The nanobody covers a mostly helical surface of a bacterial DUF6922 domain-containing protein, where a cluster of aromatic and methionine side chains is bordered by charged and polar residues.

Target sequence: MVSIPEELRYLFWDTDFESLNHQKHKRYIIERILELGDEKAYRWMFKTYKSEEIIEAVKKSRNISRKTALMMCNFYDIPKEEVACLKTSFPIKH

Starting nanobody: QLQLVESGGGLVQPGGSLRLSCEASGFINIVYAMGWYRQAPGKQRELVAYILLMDLTDYADSVKGRFTISRDNAKNTVYLQMNSLRPEDTAIYYCAKLLYSDGDVTVAYWGKGTPVTVSS

Folding the sequences together gives this model.
Amino acid sequence: MVSIPEELRYLFWDTDFESLNHQKHKRYIIERILELGDEKAYRWMFKTYKSEEIIEAVKKSRNISRKTALMMCNFYDIPKEEVACLKTSFPIKH
Amino acid sequence: QLQLVESGGGLVQPGGSLRLSCEASGFINIVYAMGWYRQAPGKQRELVAYILLMDLTDYADSVKGRFTISRDNAKNTVYLQMNSLRPEDTAIYYCAKLLYSDGDVTVAYWGKGTPVTVSS
């Protein structure tokens, strides 16, 4: 079990930090690091999670800003149409 | 229309310094993964340094402590500050747009290169 570094506590002010599990709470932890993390947080995230897990979080999250989503799309070459928070507000009719 | 435009190369004495610049021109978005490679005559092109998002950096062992990569996202530009230059640093230096996956980088786009000569 990988312990979340104490230096990342600042990202999780609204929960019980000691109860966080890197595997069980993966989506939540990745979303917080993406949106609010510094260099050390991003370094830990890249070391801890596979790129496919981070990409999945980017695609499915509704808790990151459009700016953060676009940055990650640019970084990982993710098609914007696959990212929930970048989709248009007007669904296409069939 | 996409270009990586290197500048700052030239002739310098051993122990001297140069600062290379690379502007990512024509890219709509900030290019978050950039690097510098070099190729000496008769040798393979080798990675010198790269910078990822959040200014995560890495360096070749041969340049650690002497070279510093940095960037200015407002200008979509990366820099290579080269200090304590040695004759073995003589090469054509290439800027590159990188792709990152699982600890590895690959080159998506090459610049044209800027020559650096370190000689008495």
């Amino acid at each position: 079990m990988v312990s979340i570094p104490e230096e990342l506590r600042y990202l999780f002010w609204d929960t019980d930090f000691e109860s966080l599990n890197h595997q069980k709470h993966k989506r939540y932890i990745i979303e917080r690091i993406l949106e609010l993390g510094d260099e050390k947080a991003y370094r830990w995230m890249f070391k801890t999670y596979k790129s496919e897990e981070i990409i999945e979080a980017v695609k499915k999250s509704r808790n990151i800003s459009r700016k953060t989503a676009l940055m990650m799309c640019n970084f990982y070459d993710i098609p914007k149409e696959e990212v929930a928070c970048l989709k248009t507000s007007f669904p296409i009719k069939h | 229309q996409l270009q990586l435009v290197e500048s700052g190369g030239g002739l310098v004495q051993p122990g001297g310094s140069l600062r290379l610049s690379c502007e990512a021109s024509g890219f709509i978005n900030i290019v978050y993964a950039m690097g510098w490679y070099r190729q000496a005559p008769g040798k393979q092109r080798e990675l010198v340094a790269y910078i990822l998002l959040m200014d995560l950096t890495d360096y070749a062992d041969s340049v650690k402590g002497r070279f510093t990569i940095s960037r200015d996202n407002a200008k979509n530009t990366v820099y290579l500050q080269m200090n304590s230059l040695r004759p073995e640093d003589t090469a054509i230096y290439y800027c590159a747009k990188l792709l990152y996956s699982d600890g590895d980088v690959t080159v998506a786009y090459w610049g044209k290169g800027t020559p650096v000569t370190v000689s008495s």

Numbering runs sequentially along each chain and follows no antibody scheme. All structures and outcomes here are computed predictions, with no experiment behind them.

All three binding loops take part. In CDR1, Tyr32 rests against target Met71 and Asn74. In CDR2, Leu53, Met54 and Leu56 cover the area around target Tyr42 and Phe46. In CDR3, Tyr100 meets target Phe46 and Phe75, while Asp102 hydrogen-bonds to target Ser51. Each candidate is built from and compared with the current lead, initially this starting design.

## Candidate 1: N29Q+L56R

Asn29 in CDR1 grazes target Asn74 and Lys80, while Leu56 lies against target Glu39, Arg43 and Phe46. The pair underperforms badly in silico, yielding no reliable binding pose. A positive charge beside target Arg43 may be unfavorable, but neither replacement is isolated.

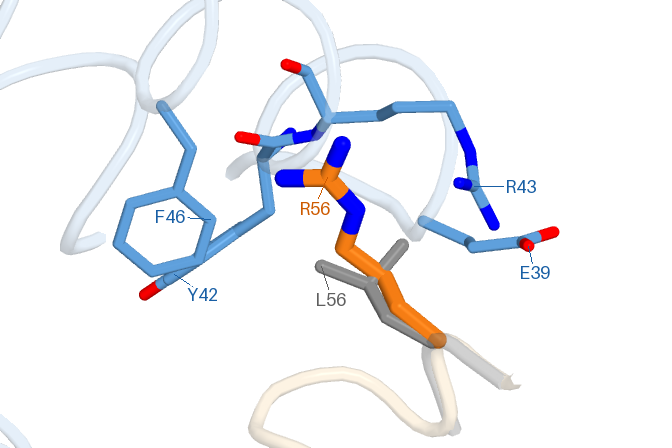
L56R overlaid on the earlier pose near target Glu39, Tyr42, Arg43 and Phe46, with the old side chain gray, the new orange and target residues blue. Each close-up shows one of several predicted models, with close polar atoms joined by dashes; the discussion ignores those that don't recur across predictions.

## Candidate 2: S101Y

Ser101 in CDR3 only just reaches target Ser51. With tyrosine, the modelled interaction gets stronger, and this becomes the current lead. The ring packs against target Ser51, probably covering surface that serine is too small to bury.

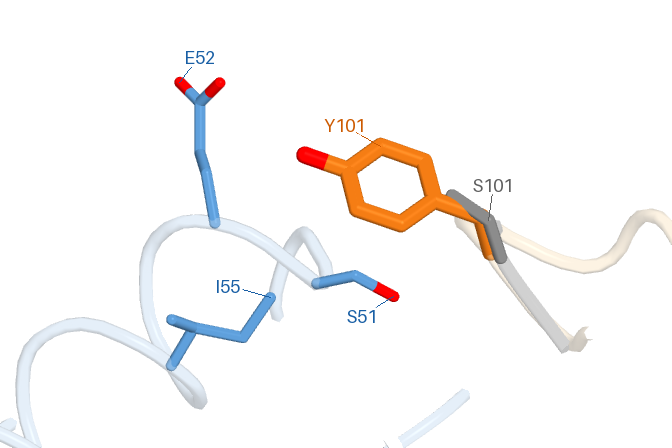
S101Y beside target Ser51, Glu52 and Ile55.

## Candidate 3: Y32D+L56W

Tyr32 contacts target Met71 and Asn74, and Leu56 now touches target Glu39, Tyr42, Arg43 and Phe46. These replacements are predicted to be very damaging, and the nanobody cannot be placed with confidence. Lost ring packing in CDR1, added bulk in CDR2 or both could be responsible.

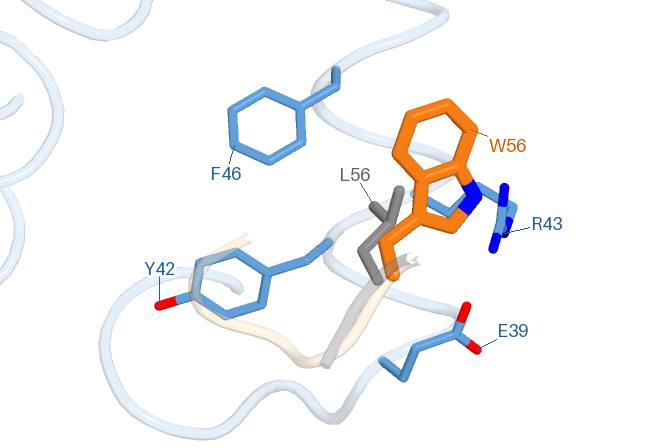
L56W overlaid on the earlier pose near target Glu39, Tyr42, Arg43 and Phe46.

## Candidate 4: Y32N+M54F

Tyr32 sits on target Met71 and Asn74, and Met54 on target Tyr42. The candidate is far inferior by the score. Asn32 hydrogen-bonds to the target's Met71 backbone and Asn74, and Phe54 spans target Asp38, Glu39 and Tyr42, but binder Leu53 loses target Phe46. New contacts at the rim may not repay disturbed central packing.

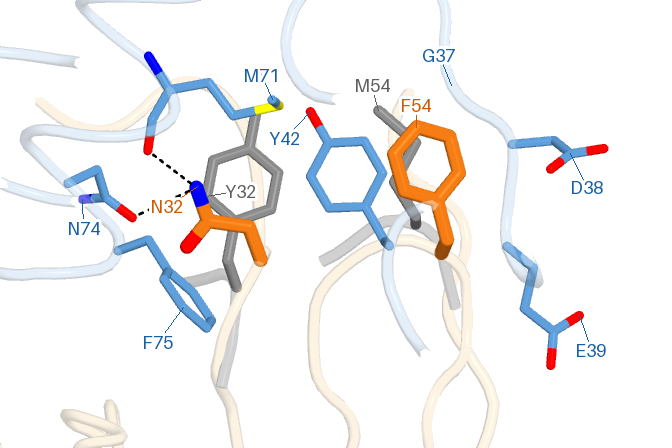
Y32N+M54F with target Asp38, Glu39, Tyr42, Met71, Asn74 and Phe75.

## Candidate 5: L56F

An aromatic ring replaces Leu56, which faces target Glu39, Tyr42, Arg43 and Phe46. The modelled interaction gets much weaker. Phe56 keeps those partners and contacts appear elsewhere, so contacts alone do not explain the result. A large, flat ring may fit poorly here.

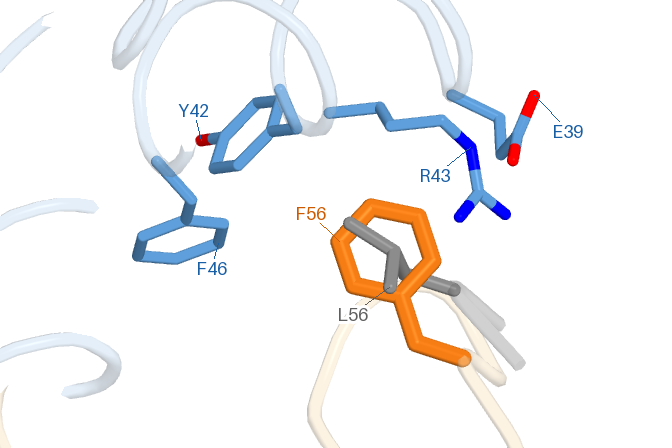
L56F against target Glu39, Tyr42, Arg43 and Phe46.

## Candidate 6: L56I+L99K

Leu56 occupies that same patch, while Leu99 in CDR3 brushes target Asp77. This pair outperforms the current lead in silico and is carried forward alongside S101Y.

Ile56 keeps leucine's partners, and Lys99 still hardly reaches target Asp77. Elsewhere, Tyr100 gains target Tyr76 and Asp102 gains target Lys50. Isoleucine's different branching may fit better, or lysine may attract the nearby acid; their contributions cannot be separated.

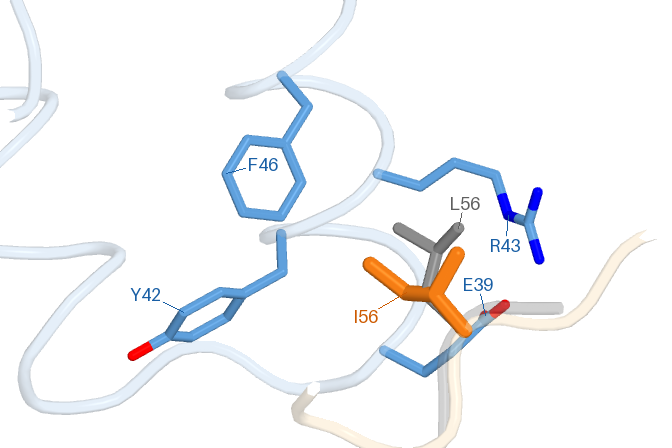
L56I against target Glu39, Tyr42, Arg43 and Phe46.

## Candidate 7: D104V

Asp104 in CDR3 has no lasting contact with the target. Valine is predicted to be tolerated, without gain, and is not kept. It makes no steady contact either, which probably explains why removing the charge matters little.

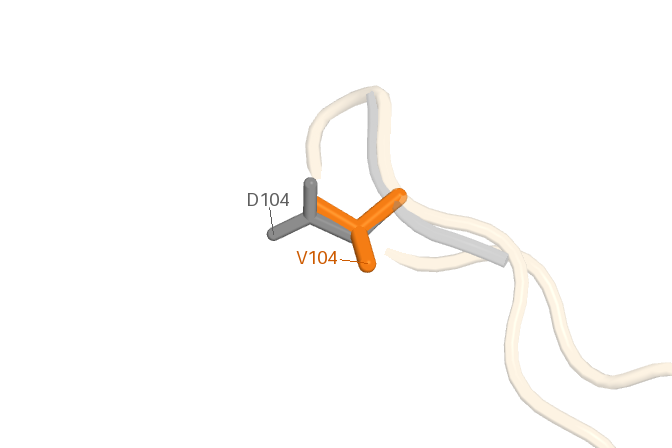
D104V, with no target residue close enough to draw.

## Candidate 8: V31I

Val31 in CDR1 does not consistently touch the target. With isoleucine, the modelled interaction is essentially unchanged, and the current lead stands. The extra carbon apparently finds nothing on the target to pack against.

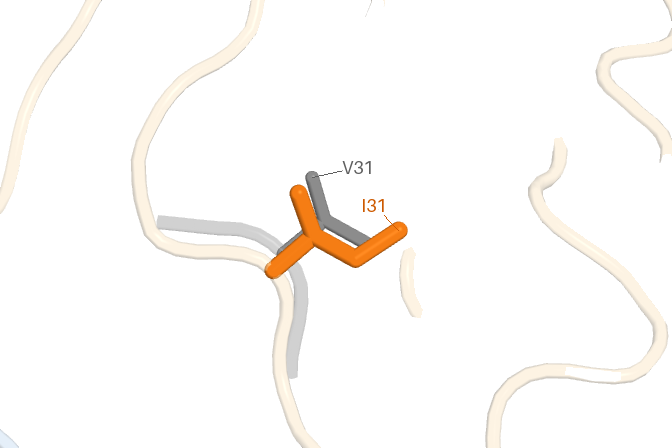
V31I, with no target residue within drawing range.

## Candidate 9: M54F

Met54, now against target Asp38 and Tyr42, is replaced alone. The candidate underperforms by a wide margin in silico. Phe54 adds target Glu39, but Leu53 loses target Phe46 and Met72, and Ile56 loses target Tyr42. The rigid ring seems to displace its CDR2 neighbors, and could by itself account for candidate 4.

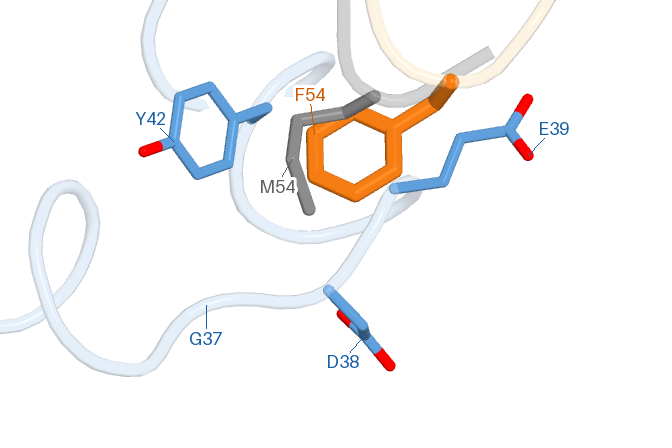
M54F beside target Gly37, Asp38, Glu39 and Tyr42.

## Candidate 10: M54W

Tryptophan takes the place of Met54 on target Asp38 and Tyr42. The replacement is predicted to be highly damaging. Trp54 also reaches target Glu39, while Ile56 loses target Tyr42, Tyr100 loses target Phe46, and Thr57 loses its backbone hydrogen bond to target Arg43. Both aromatic results suggest that a slim, flexible chain here lets the surrounding interface settle.

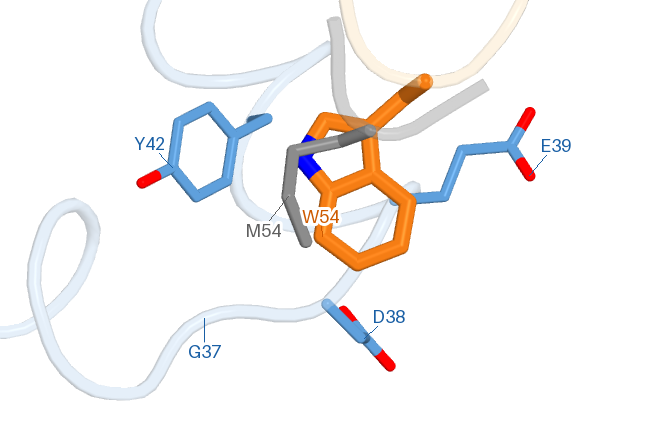
M54W beside target Gly37, Asp38, Glu39 and Tyr42.

## Candidate 11: K99I+Y100R

Lys99 skims target Asp77, whereas Tyr100 nestles among target Phe46, Phe75 and Tyr76. By the score this pair is far inferior, and no dependable pose emerges. Putting a charge into an aromatic cluster is a likely cost, although losing the lysine may contribute.

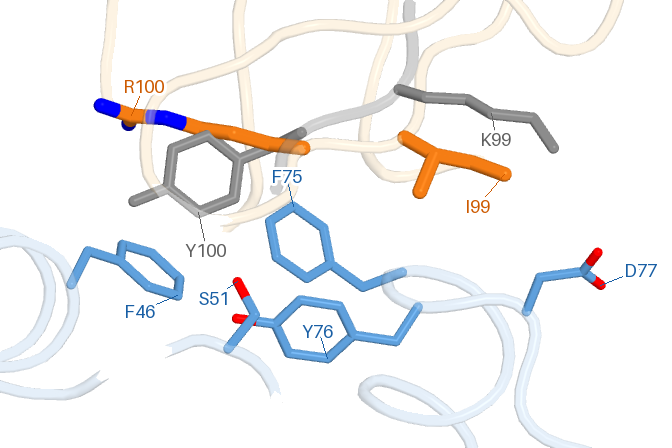
K99I+Y100R with target Phe46, Ser51, Phe75, Tyr76 and Asp77.

## Candidate 12: D102I

Asp102 touches target Lys50 and hydrogen-bonds to target Ser51 through both backbone and side chain. Isoleucine makes the modelled interaction much weaker. Only the bond from the binder's backbone survives, and Tyr100 loses target Tyr76. A hydrocarbon side chain cannot accept a hydrogen bond, so CDR3 probably loses an anchor.

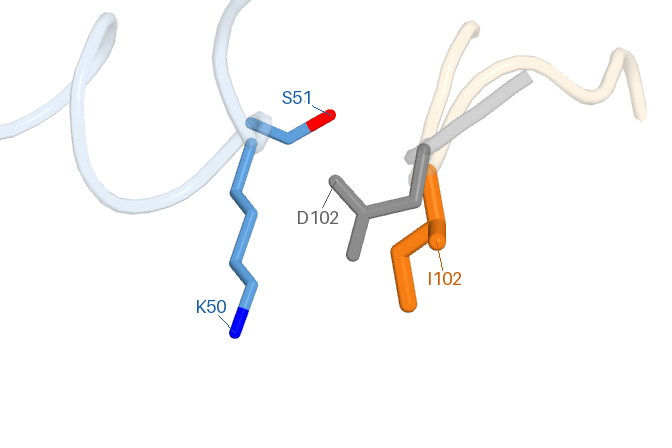
D102I beside target Lys50 and Ser51.

## Candidate 13: D55N+D102E

Asp55 in CDR2 lightly touches target Glu39, while Asp102 engages target Lys50 and Ser51. In silico, the candidate underperforms markedly. Glu102 retains the hydrogen bonds but loses target Lys50, and Tyr100 again loses target Tyr76. The longer acid may shift the loop, though an effect of D55N cannot be excluded.

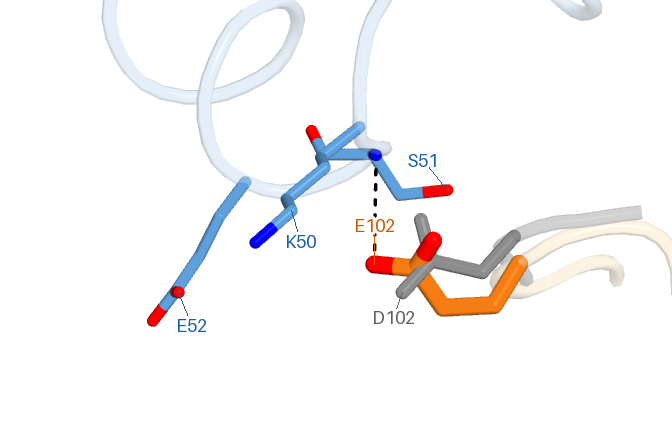
D102E beside target Lys50, Ser51 and Glu52.

## Candidate 14: T57Y+Y100T

Thr57 in CDR2 bonds through its backbone to target Arg43, and Tyr100 contacts target Phe46, Phe75 and Tyr76. Together the replacements are predicted to be severely damaging. Tyr57 keeps the backbone bond, but Thr100 merely grazes target Phe75 and Tyr76. Lost aromatic packing is the likelier cause, though it is not tested alone.

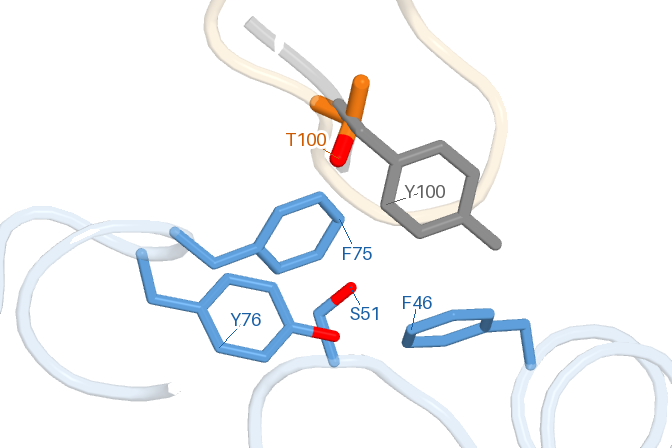
Y100T with target Phe46, Ser51, Phe75 and Tyr76.

## Candidate 15: Y100R+Y101D

Tyr100 sits in the target's aromatic cluster, and Tyr101 lies on target Ser51 and Tyr76. The modelled interaction becomes far weaker, leaving the pose uncertain. Charged groups are costly to remove from water, so they probably substitute poorly for these rings.

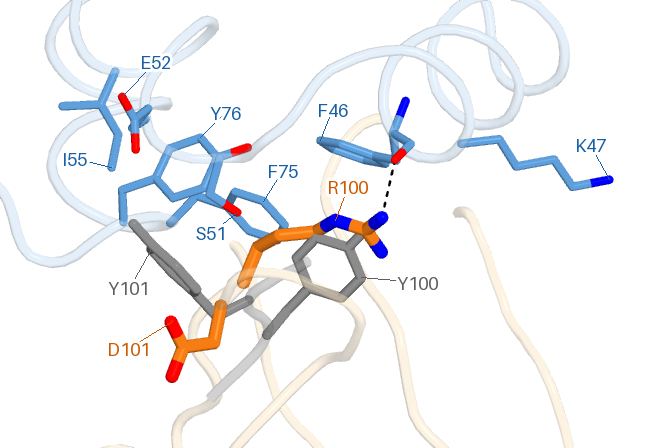
Y100R+Y101D with target residues including Phe46, Ser51, Phe75 and Tyr76.

## Candidate 16: Y32E+Y101W

Tyr32 meets target Met71 and Asn74, and Tyr101 meets target Ser51 and Tyr76. The candidate is about level by the score and is not carried forward. Glu32 contacts target Phe75 instead, while Trp101 adds target Glu52 and Ile55. Each replacement may be tolerated, or a gain at one site may offset a loss at the other.

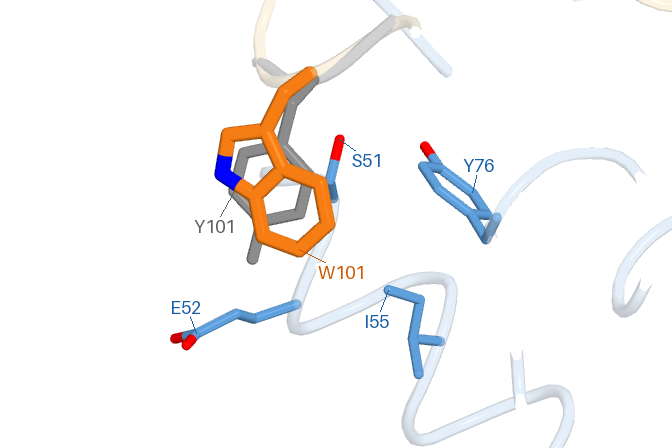
Y101W with target Ser51, Glu52, Ile55 and Tyr76.

## Candidate 17: L53W+I56H

Leu53 is surrounded by target Tyr42, Phe46, Met72 and Phe75, and Ile56 by target Glu39, Tyr42, Arg43 and Phe46. The pair underperforms heavily in silico, with no trustworthy pose. Tryptophan may overfill the center, and histidine may be too polar or flat for its site.

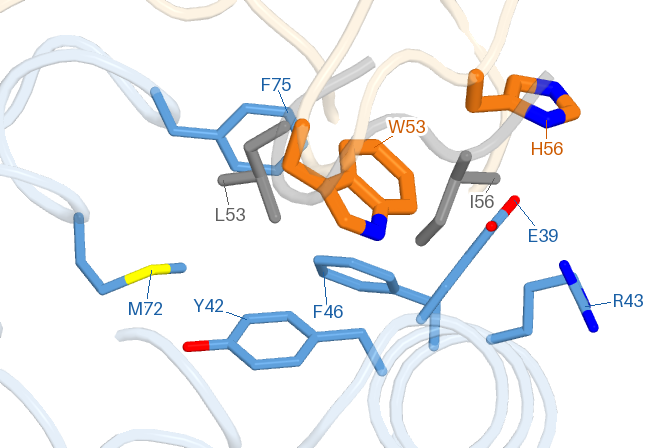
L53W+I56H with target Glu39, Tyr42, Arg43, Phe46, Met72 and Phe75.

## What this target wants

The best design is candidate 6, which carries L56I+L99K+S101Y and is far superior to the start by the score, with a confidently predicted interface.

Final sequence: QLQLVESGGGLVQPGGSLRLSCEASGFINIVYAMGWYRQAPGKQRELVAYILLMDITDYADSVKGRFTISRDNAKNTVYLQMNSLRPEDTAIYYCAKLKYYDGDVTVAYWGKGTPVTVSS

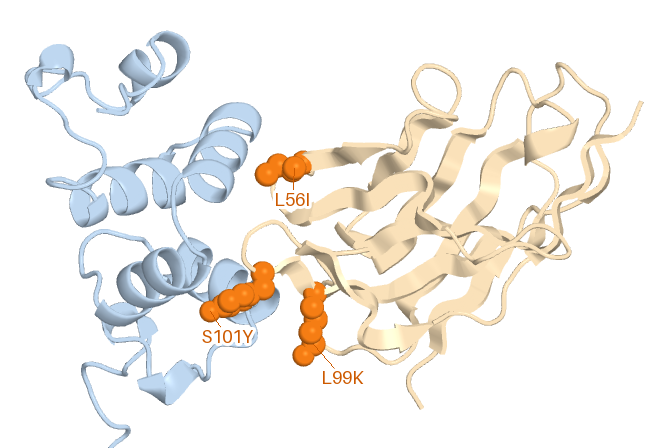
The final complex, with the target pale blue, the binder pale orange and side chains that differ from the start as orange spheres.

The predictions favor moderately sized, nonaromatic hydrophobic side chains in CDR2: Leu53 at the center, flexible Met54 against target Asp38 and Tyr42, and isoleucine or leucine at position 56. Binder Ala33 and Leu52 also cover target Phe75, though neither is varied. In CDR3, the predictions favor Tyr100 among the target's aromatic rings, an aromatic residue at 101, and the short Asp102 bonded to the backbone of target Ser51.

Binder positions 31 and 104 appear permissive, while the evidence for Lys99 and for latitude at 32 comes only from paired replacements. The changes to avoid, by these predictions, are rings at 54 or 56 and a hydrophobic residue at 102. Paired replacements also caution against bulk at 53, arginine at 56, a small or charged residue at 100, and a longer acid at 102. Extra contacts at the rim seem worthwhile only when the central packing stays intact.